# Reading a nanobody interface on a Sphingomonas L,D-TPase domain protein

The starting design was a 121-residue nanobody (VHH) modelled against a patch of strands and loops on an L,D-TPase catalytic domain-containing protein from Sphingomonas. Every structure and binding outcome described here was predicted by computer, and none was measured.

Target sequence: MAFGDFAWDETGVPAGPIWMRVDLSRQILSVFRGEDEIGTSVILYGQDATPTPTGNFPIRGLETNHRSRNYDAMMPYTLWLTADGVAIHGSNVQQGLATHGCIGVPLAFAQKLFAVAKRGDVVSVVP

Starting nanobody: QVQLQESGGGLVQPGGSLRLSCAASGFTGDFLLMSWVRQAPGEGREWVSTIFVAVGVIYYADSVEGRFTIARDNVKNTLYLLMDSLKSDDTAVYYCARIVTLPGKRPVSYWGQGTQVTVSS

Here is the predicted structure of the unmutated complex.
Amino acid sequence: MAFGDFAWDETGVPAGPIWMRVDLSRQILSVFRGEDEIGTSVILYGQDATPTPTGNFPIRGLETNHRSRNYDAMMPYTLWLTADGVAIHGSNVQQGLATHGCIGVPLAFAQKLFAVAKRGDVVSVVP
Amino acid sequence: QVQLQESGGGLVQPGGSLRLSCAASGFTGDFLLMSWVRQAPGEGREWVSTIFVAVGVIYYADSVEGRFTIARDNVKNTLYLLMDSLKSDDTAVYYCARIVTLPGKRPVSYWGQGTQVTVSS
Repeated sequence: MAFGDFAWDETGVPAGPIWMRVDLSRQILSVFRGEDEIGTSVILYGQDATPTPTGNFPIRGLETNHRSRNYDAMMPYTLWLTADGVAIHGSNVQQGLATHGCIGVPLAFAQKLFAVAKRGDVVSVVP
Repeated sequence: QVQLQESGGGLVQPGGSLRLSCAASGFTGDFLLMSWVRQAPGEGREWVSTIFVAVGVIYYADSVEGRFTIARDNVKNTLYLLMDSLKSDDTAVYYCARIVTLPGKRPVSYWGQGTQVTVSS
């Protein structure tokens, strides 16, 4: 899967809880409904001085379009993971880029994810 | 070697209660989530409830919310489903399932063999 690419397919997937798995070593975010993967995207994440935290994070809140004061940038389709400002959001996912700790996904993928995710849904971030 | 075994099913009158158990053996590692899923005769599987282990987040299907309670006992490595106010529509085989995840590997699902719950007057 090339940078900026994603897959999304909910066809035939029964009702169930939405949850996500972020695999930092593979740079992949997967969206599940119950046992079934319904979406997959390549990500950007934070390395070195501003690493993306690992652990299990219930989504704290959703914002359609957030303006980051720290970086004077827009964060479309933001899903907040931590109180100190780590989130999943739409971004320009290109090879060689990194974030300041947030998890960046392609804009179209962020929109699809935002449409199904709710506050409290679990995001599992693994190294 | 890895096994999940459900128990506690049976015949009960409408309005009655049951407690289902799901004992686990042969597991080494952390569970990401544990679920109950049911299947009535001639129907597809219907998700009932899920607990995410590390954070304790719990979900219920609309059809059972307020009547069923999912719980776990880490010491006994056992998942429970407490079912109150049972209805005939709750008649099904109930399965427990667990998802395990490890770094760099795909999540793996494990399923039990099921326990029958029959709600009949």

Residues are numbered sequentially along each chain, without an antibody scheme. Side chains from all three binding loops gathered around the target's Trp19: Leu32 and Leu33 from CDR1, Phe52 from CDR2 and Ile99 from CDR3. CDR2 also covered target Pro17, Asn56, Pro58 and Val122, while CDR3 hydrogen-bonded to target Arg21 and Glu35. Each round altered the best design so far, called the reference, and was judged against it.

## Round 1: p.Val57Trp

Val57, in CDR2, rested against the target's Val122. With tryptophan there, the modelled interface deteriorated sharply, and the nanobody could no longer be placed reliably. The indole ring was probably too large for the space.

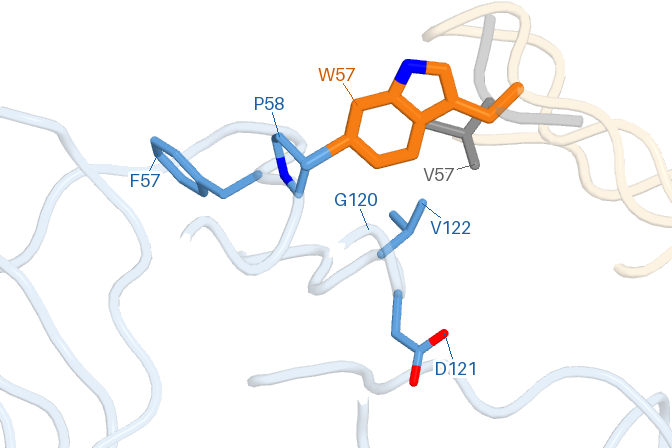
The p.Val57Trp site, with the old side chain in gray, the new one in orange and target residues, including Pro58 and Val122, in blue. In every panel, a dashed line is a polar contact in that particular model; the discussion ignores those that don't recur across predictions.

## Round 2: p.Ile99Tyr/p.Gly104Lys

In CDR3, Ile99 lay against target Trp19 and Glu35, while Gly104 only grazed target Arg26. The pair was predicted to be tolerated, without displacing the reference. Tyr99 lost the Trp19 contact but hydrogen-bonded to Glu35, and Lys104 reached target Ser25. Gains and losses may have cancelled.

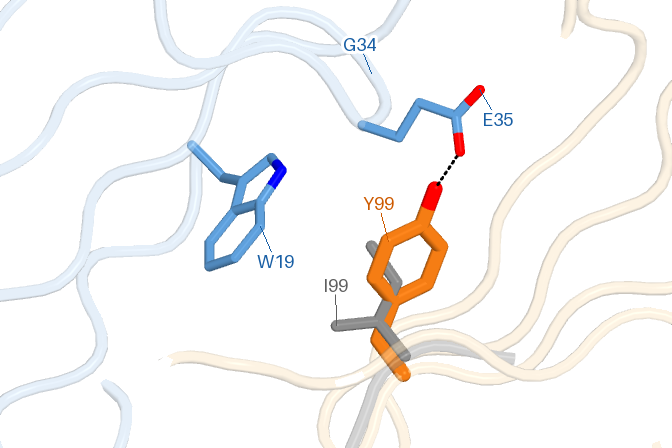
The p.Ile99Tyr substitution beside target Trp19, Gly34 and Glu35.

## Round 3: p.Val55Phe

Val55 of CDR2 touched the target's Asn56 and Pro58. Phenylalanine was predicted to impair binding. No dependable bound arrangement emerged, so crowding by the larger side chain is only an inference.

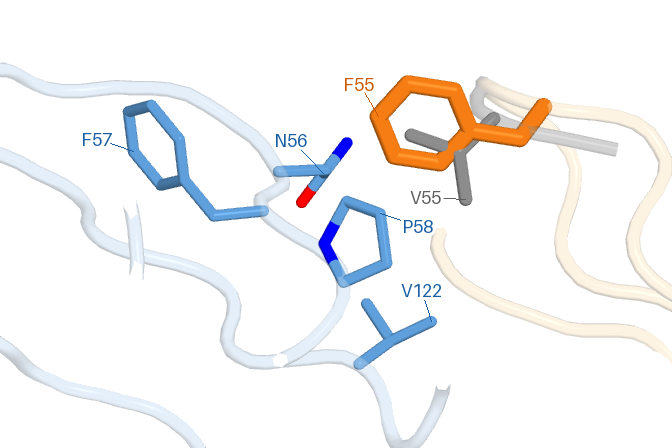
The p.Val55Phe substitution near target Asn56, Pro58 and Val122.

## Round 4: p.Ile99His

Histidine replaced the CDR3 isoleucine that spanned target Trp19 and Glu35. Expected affinity stayed about level, and isoleucine was retained. His99 kept the Trp19 contact and hydrogen-bonded to Glu35, but binder Arg106 now sat near target Arg26. Repulsion between those positive charges may have offset the new bond.

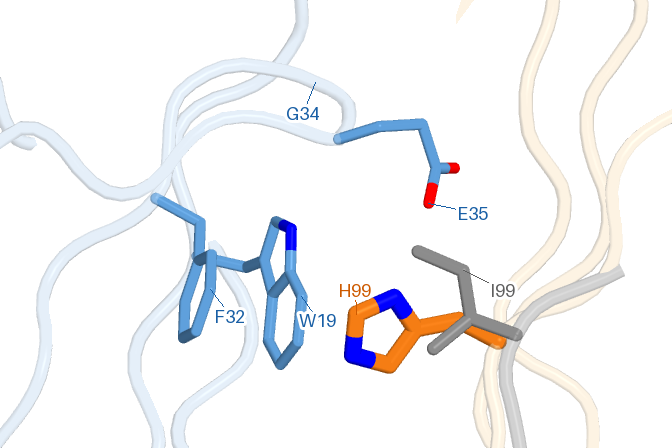
The p.Ile99His substitution with target Trp19, Phe32 and Glu35.

## Round 5: p.Leu32Ile

Leu32, in CDR1, leaned on the target's Trp19. Its isomer was about equally likely to bind, by the model, so the reference stood. Ile32 still met Trp19, which binder Pro107 now touched too. A similarly sized hydrophobic group apparently did the same job.

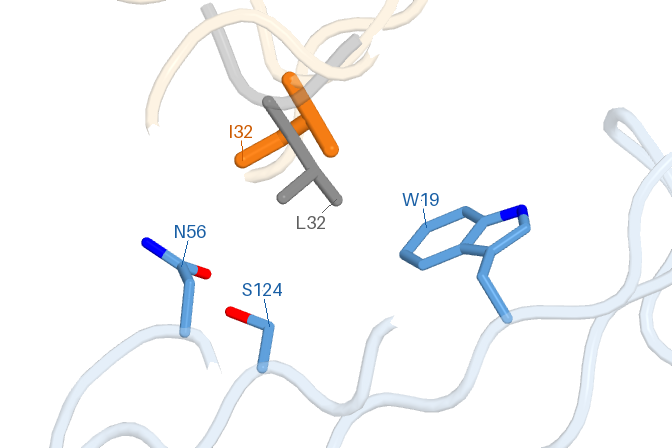
The p.Leu32Ile substitution facing target Trp19, Asn56 and Ser124.

## Round 6: p.Phe52Leu

The ring of Phe52 in CDR2 bridged target Trp19 and Val122. Leucine was expected to reduce affinity greatly, and it left the nanobody's placement uncertain. Although also hydrophobic, leucine lacks the broad, flat face that probably suited this spot.

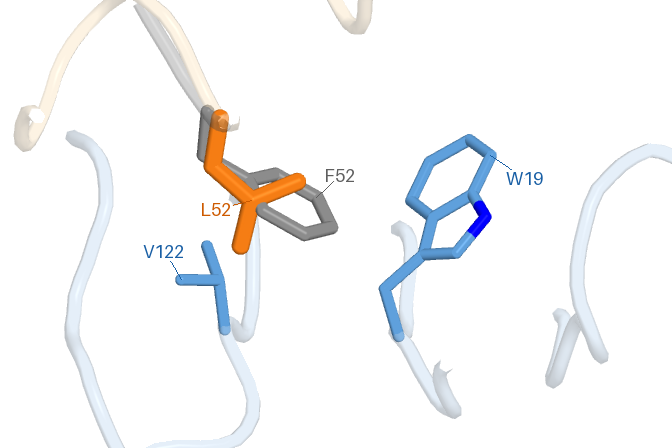
The p.Phe52Leu substitution next to target Trp19 and Val122.

## Round 7: p.Val55Leu

This substitution added one carbon to the CDR2 side chain lying against target Asn56 and Pro58. The variant was less likely to bind, by the model, and gave no trustworthy complex. Together with round 3, this suggested limited room for anything longer than valine.

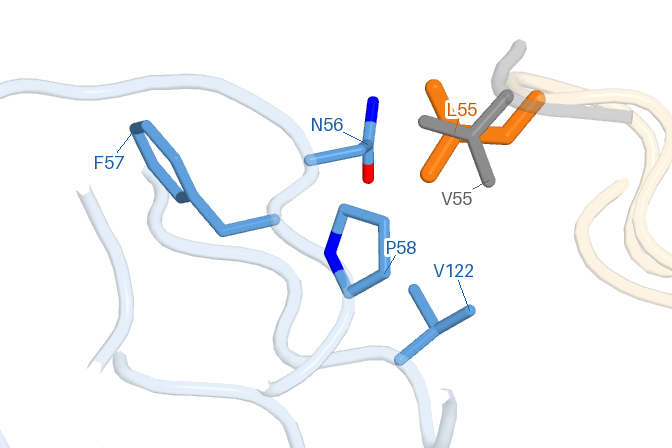
The p.Val55Leu substitution alongside target Asn56, Phe57 and Pro58.

## Round 8: p.Leu33Val/p.Thr101Val

Leu33 of CDR1 contacted target Trp19, and Thr101 of CDR3 hydrogen-bonded to target Arg21. The two valines were predicted to be tolerated but were not carried forward. Val33 still reached Trp19, while Val101, lacking a hydroxyl, simply rested against Arg21. Threonine's hydrogen bond may therefore have contributed little.

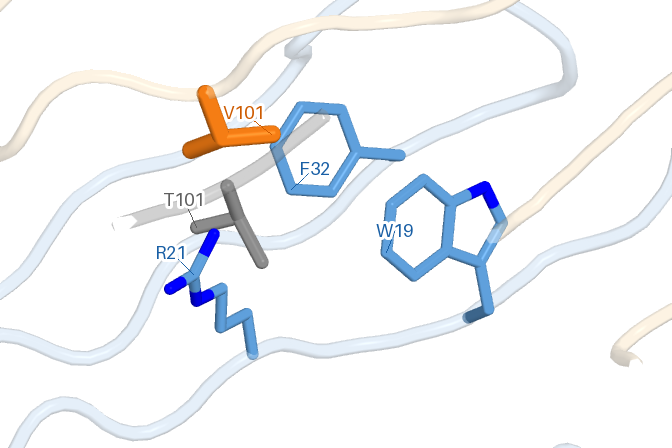
The p.Thr101Val substitution with target Trp19, Arg21 and Phe32, the old binder laid onto the new pose.

## Round 9: p.Leu32Arg

Arginine took the place of the CDR1 leucine on target Trp19. The change was predicted to be severely damaging. With no credible pose to inspect, a plausible explanation is the cost of stripping water from a charged group in a hydrophobic contact.

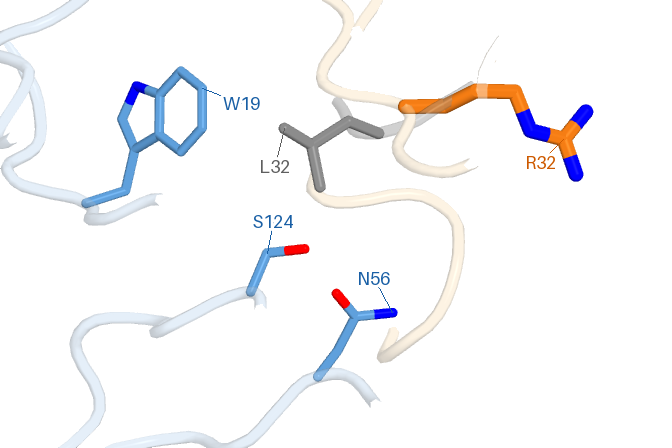
The p.Leu32Arg substitution near target Trp19, Asn56 and Ser124.

## Round 10: p.Ala54His/p.Val57Phe

Within CDR2, Ala54 skimmed target Asn56 and Val57 sat against target Val122. The modelled interface deteriorated, and the binding geometry became uncertain. An oversized ring at position 57 would echo round 1, although the histidine could also have been responsible.

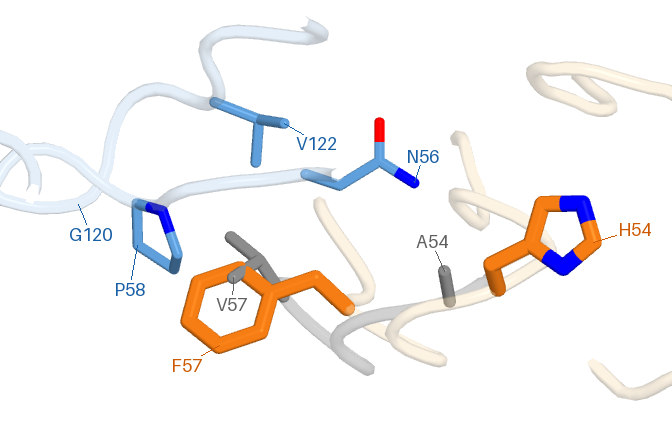
The p.Ala54His/p.Val57Phe pair with target Asn56, Pro58, Gly120 and Val122.

## Round 11: p.Leu32Phe

The CDR1 leucine touching target Trp19 became phenylalanine. This was predicted to improve binding, and the variant became the reference. The ring kept Trp19 and extended to target Ser124. Elsewhere, binder Phe52 picked up target Pro17, and binder Thr101 and Pro107 met Trp19. Closer packing across the patch, rather than the ring alone, may explain the gain.

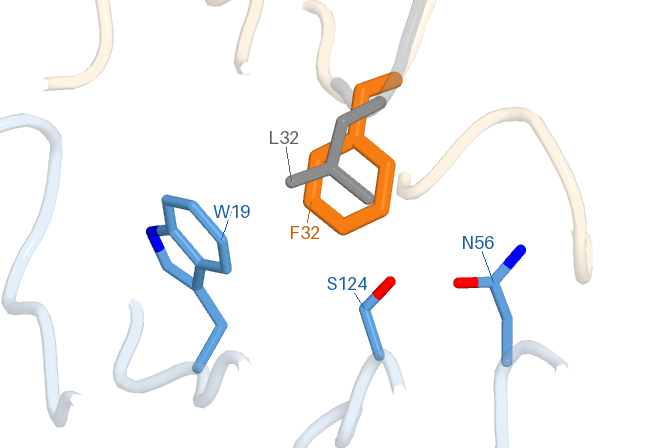
The p.Leu32Phe substitution beside target Trp19, Asn56 and Ser124.

## Round 12: p.Phe32Val

The binder's new Phe32, which covered target Trp19 and Ser124, was exchanged for valine. The exchange was expected to reduce affinity, so phenylalanine stayed. Val32 made no consistent contact with the target, though framework Trp47 gained one with target Ala15. Valine was probably too short to reach Trp19.

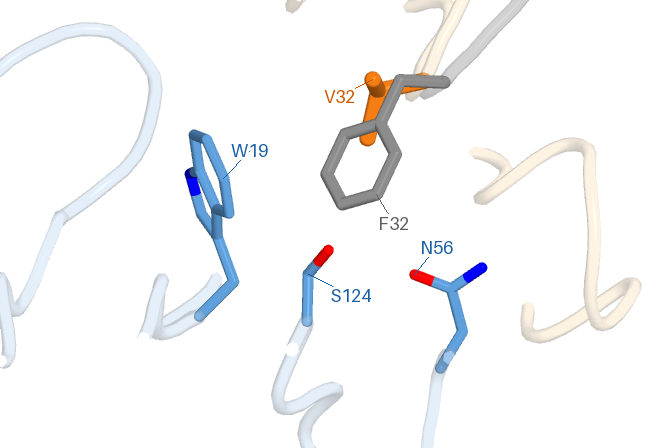
The p.Phe32Val substitution with target Trp19, Asn56 and Ser124.

## Round 13: p.Lys105Arg/p.Ser109Thr

In CDR3, Lys105 formed a backbone hydrogen bond with target Arg21, and Ser109 hydrogen-bonded to target Glu35. The combination was predicted to be advantageous, and both substitutions entered the reference. Arg105 preserved the backbone bond, whereas Thr109 only brushed Glu35. These contacts do not explain the gain, and neither substitution can be credited alone.

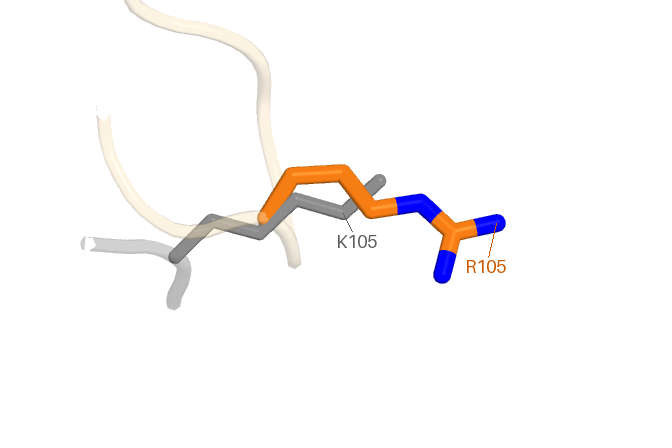
The p.Lys105Arg substitution, the old binder laid onto the new pose, with no target residue close enough to draw.

## Round 14: p.Phe32Leu

Binder Phe32, by now touching target Trp19, Val122 and Ser124, was returned to leucine. Predicted binding hardly changed, and the reference kept phenylalanine. Leu32 contacted only Trp19, and binder Val55 lost a contact with Val122. The ring's advantage in round 11 seemed to depend on the surrounding sequence.

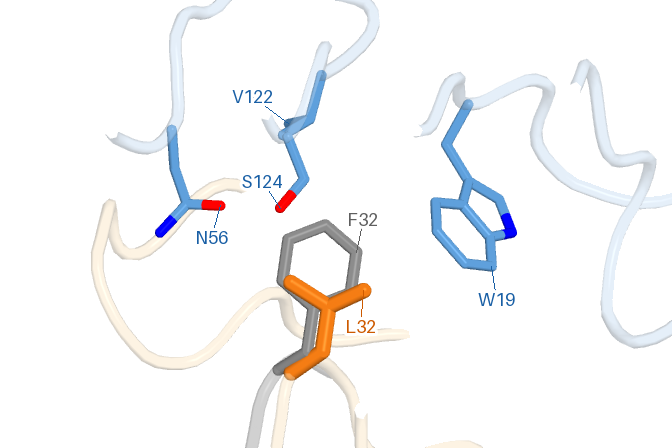
The p.Phe32Leu substitution among target Trp19, Asn56, Val122 and Ser124.

## Round 15: p.Thr101Asn

In the reference, Thr101 of CDR3 lay against target Trp19 and Arg21. Asparagine was expected to enhance affinity substantially and was carried forward. Asn101 hydrogen-bonded to both Arg21 and Ser124 of the target, while binder Val55 lost touch with target Val122. An amide reaches farther than threonine's hydroxyl and has separate donor and acceptor groups, which probably let it link the two partners.

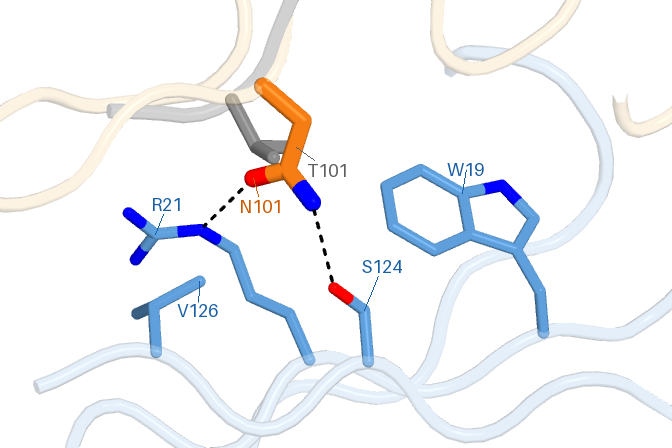
The p.Thr101Asn substitution with target Trp19, Arg21, Ser124 and Val126.

## Round 16: p.Val57Ile

Val57 in CDR2 now touched target Pro58 as well as Val122. Isoleucine left the modelled interface about as good as before, and valine remained. Ile57 held on to Pro58 but not Val122. The site apparently had room for a slightly larger branched side chain, in contrast to the aromatic rings tried earlier.

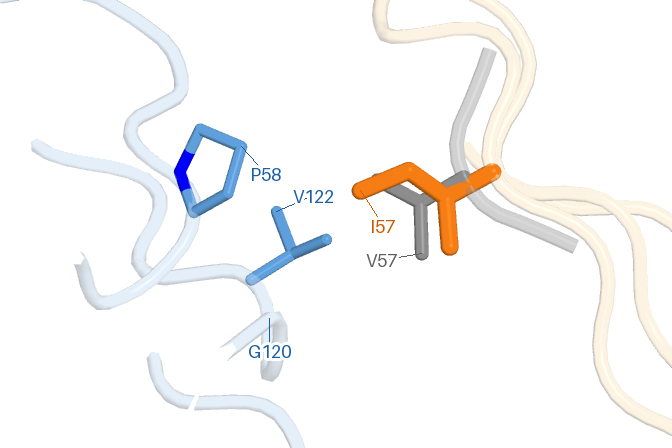
The p.Val57Ile substitution near target Pro58, Gly120 and Val122.

## Round 17: p.Pro107Gln

Pro107 of CDR3 nestled among the target's Trp19, Arg21 and Phe32. By the model, the glutamine variant was far less likely to bind, and it had no well-defined position on the target. Proline may have supplied both a compact nonpolar surface and a backbone restraint that shaped the loop.

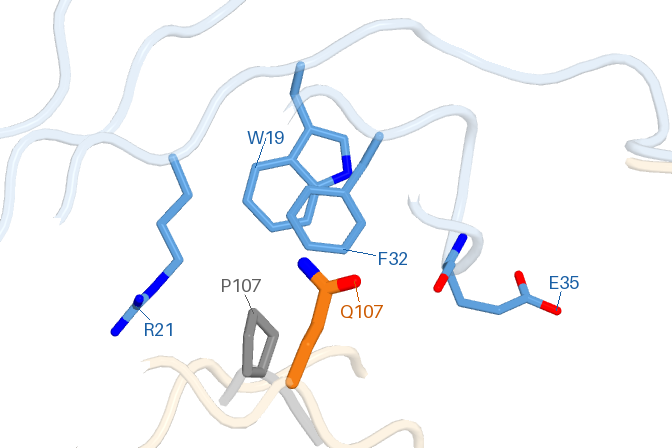
The p.Pro107Gln substitution with target Trp19, Arg21, Phe32 and Glu35, the variant laid onto the earlier design's pose.

## Round 18: p.Phe32Glu/p.Asn101Tyr

Binder Phe32 contacted target Trp19, Asn56, Val122 and Ser124, while Asn101 hydrogen-bonded to target Arg21 and Ser124. Replacing both was predicted to impair binding severely. Glu32 found no stable partner, and Tyr101 lay against Arg21 without asparagine's hydrogen bonds.

The effects spread. Binder Phe31 met Trp19 and Ser124, and Val55 regained Val122, but binder Val57 lost target Pro58, Pro103 lost target Pro127, and Arg105 lost its backbone bond to Arg21. Charge at position 32, bulk at 101 or both could have been the cause.

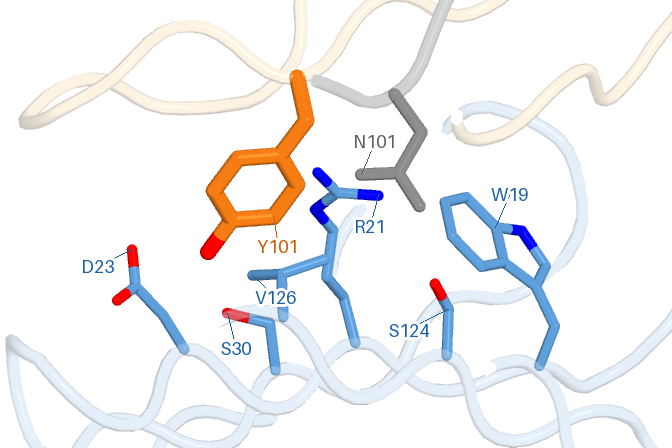
The p.Asn101Tyr substitution amid target Trp19, Arg21, Asp23 and Ser124.

## The resulting design and the target's preferences

The best design overall came from round 15 and carried p.Leu32Phe/p.Thr101Asn/p.Lys105Arg/p.Ser109Thr. It was predicted to bind far better than the start, with a confidently modelled interface that also included a salt bridge from framework Arg45 to target Glu35.

Final nanobody: QVQLQESGGGLVQPGGSLRLSCAASGFTGDFFLMSWVRQAPGEGREWVSTIFVAVGVIYYADSVEGRFTIARDNVKNTLYLLMDSLKSDDTAVYYCARIVNLPGRRPVTYWGQGTQVTVSS

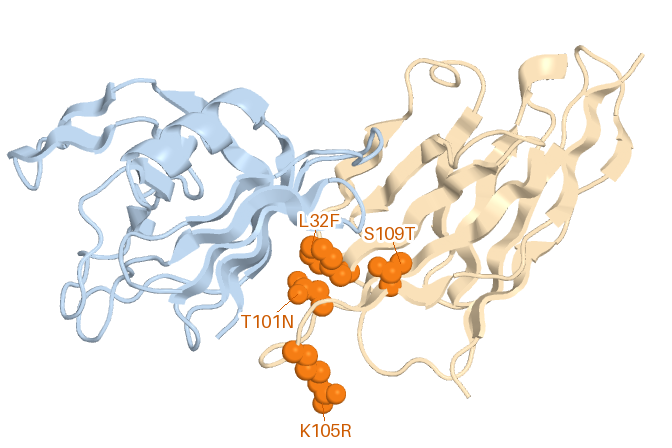
The whole final complex, with the target in pale blue, the binder in pale orange and the side chains that differ from the start as orange spheres.

The predictions favor a hydrophobic collar around target Trp19, including an aromatic ring at binder position 52 and proline at 107. Binder position 32 suits a nonpolar side chain with enough reach: phenylalanine was kept, though leucine matched it in one background. Position 99 was more permissive, accepting polar rings that bonded to target Glu35.

Beside that collar, the predictions favor asparagine at binder position 101, linking target Arg21 and Ser124, with backbone hydrogen bonds to Arg21 from positions 102 and 105. Arg105 and Thr109 are supported only as a pair. Near target Pro58, compact branched side chains fit best: valine at binder position 55, and valine or isoleucine at 57. Binder Trp47, Thr50 and Tyr59 covered target Pro17 but were never varied.

On this computed evidence, the changes to avoid in the binder are a charged or short side chain at 32, larger residues at 55, aromatic bulk at 57, and the loss of Phe52 or Pro107.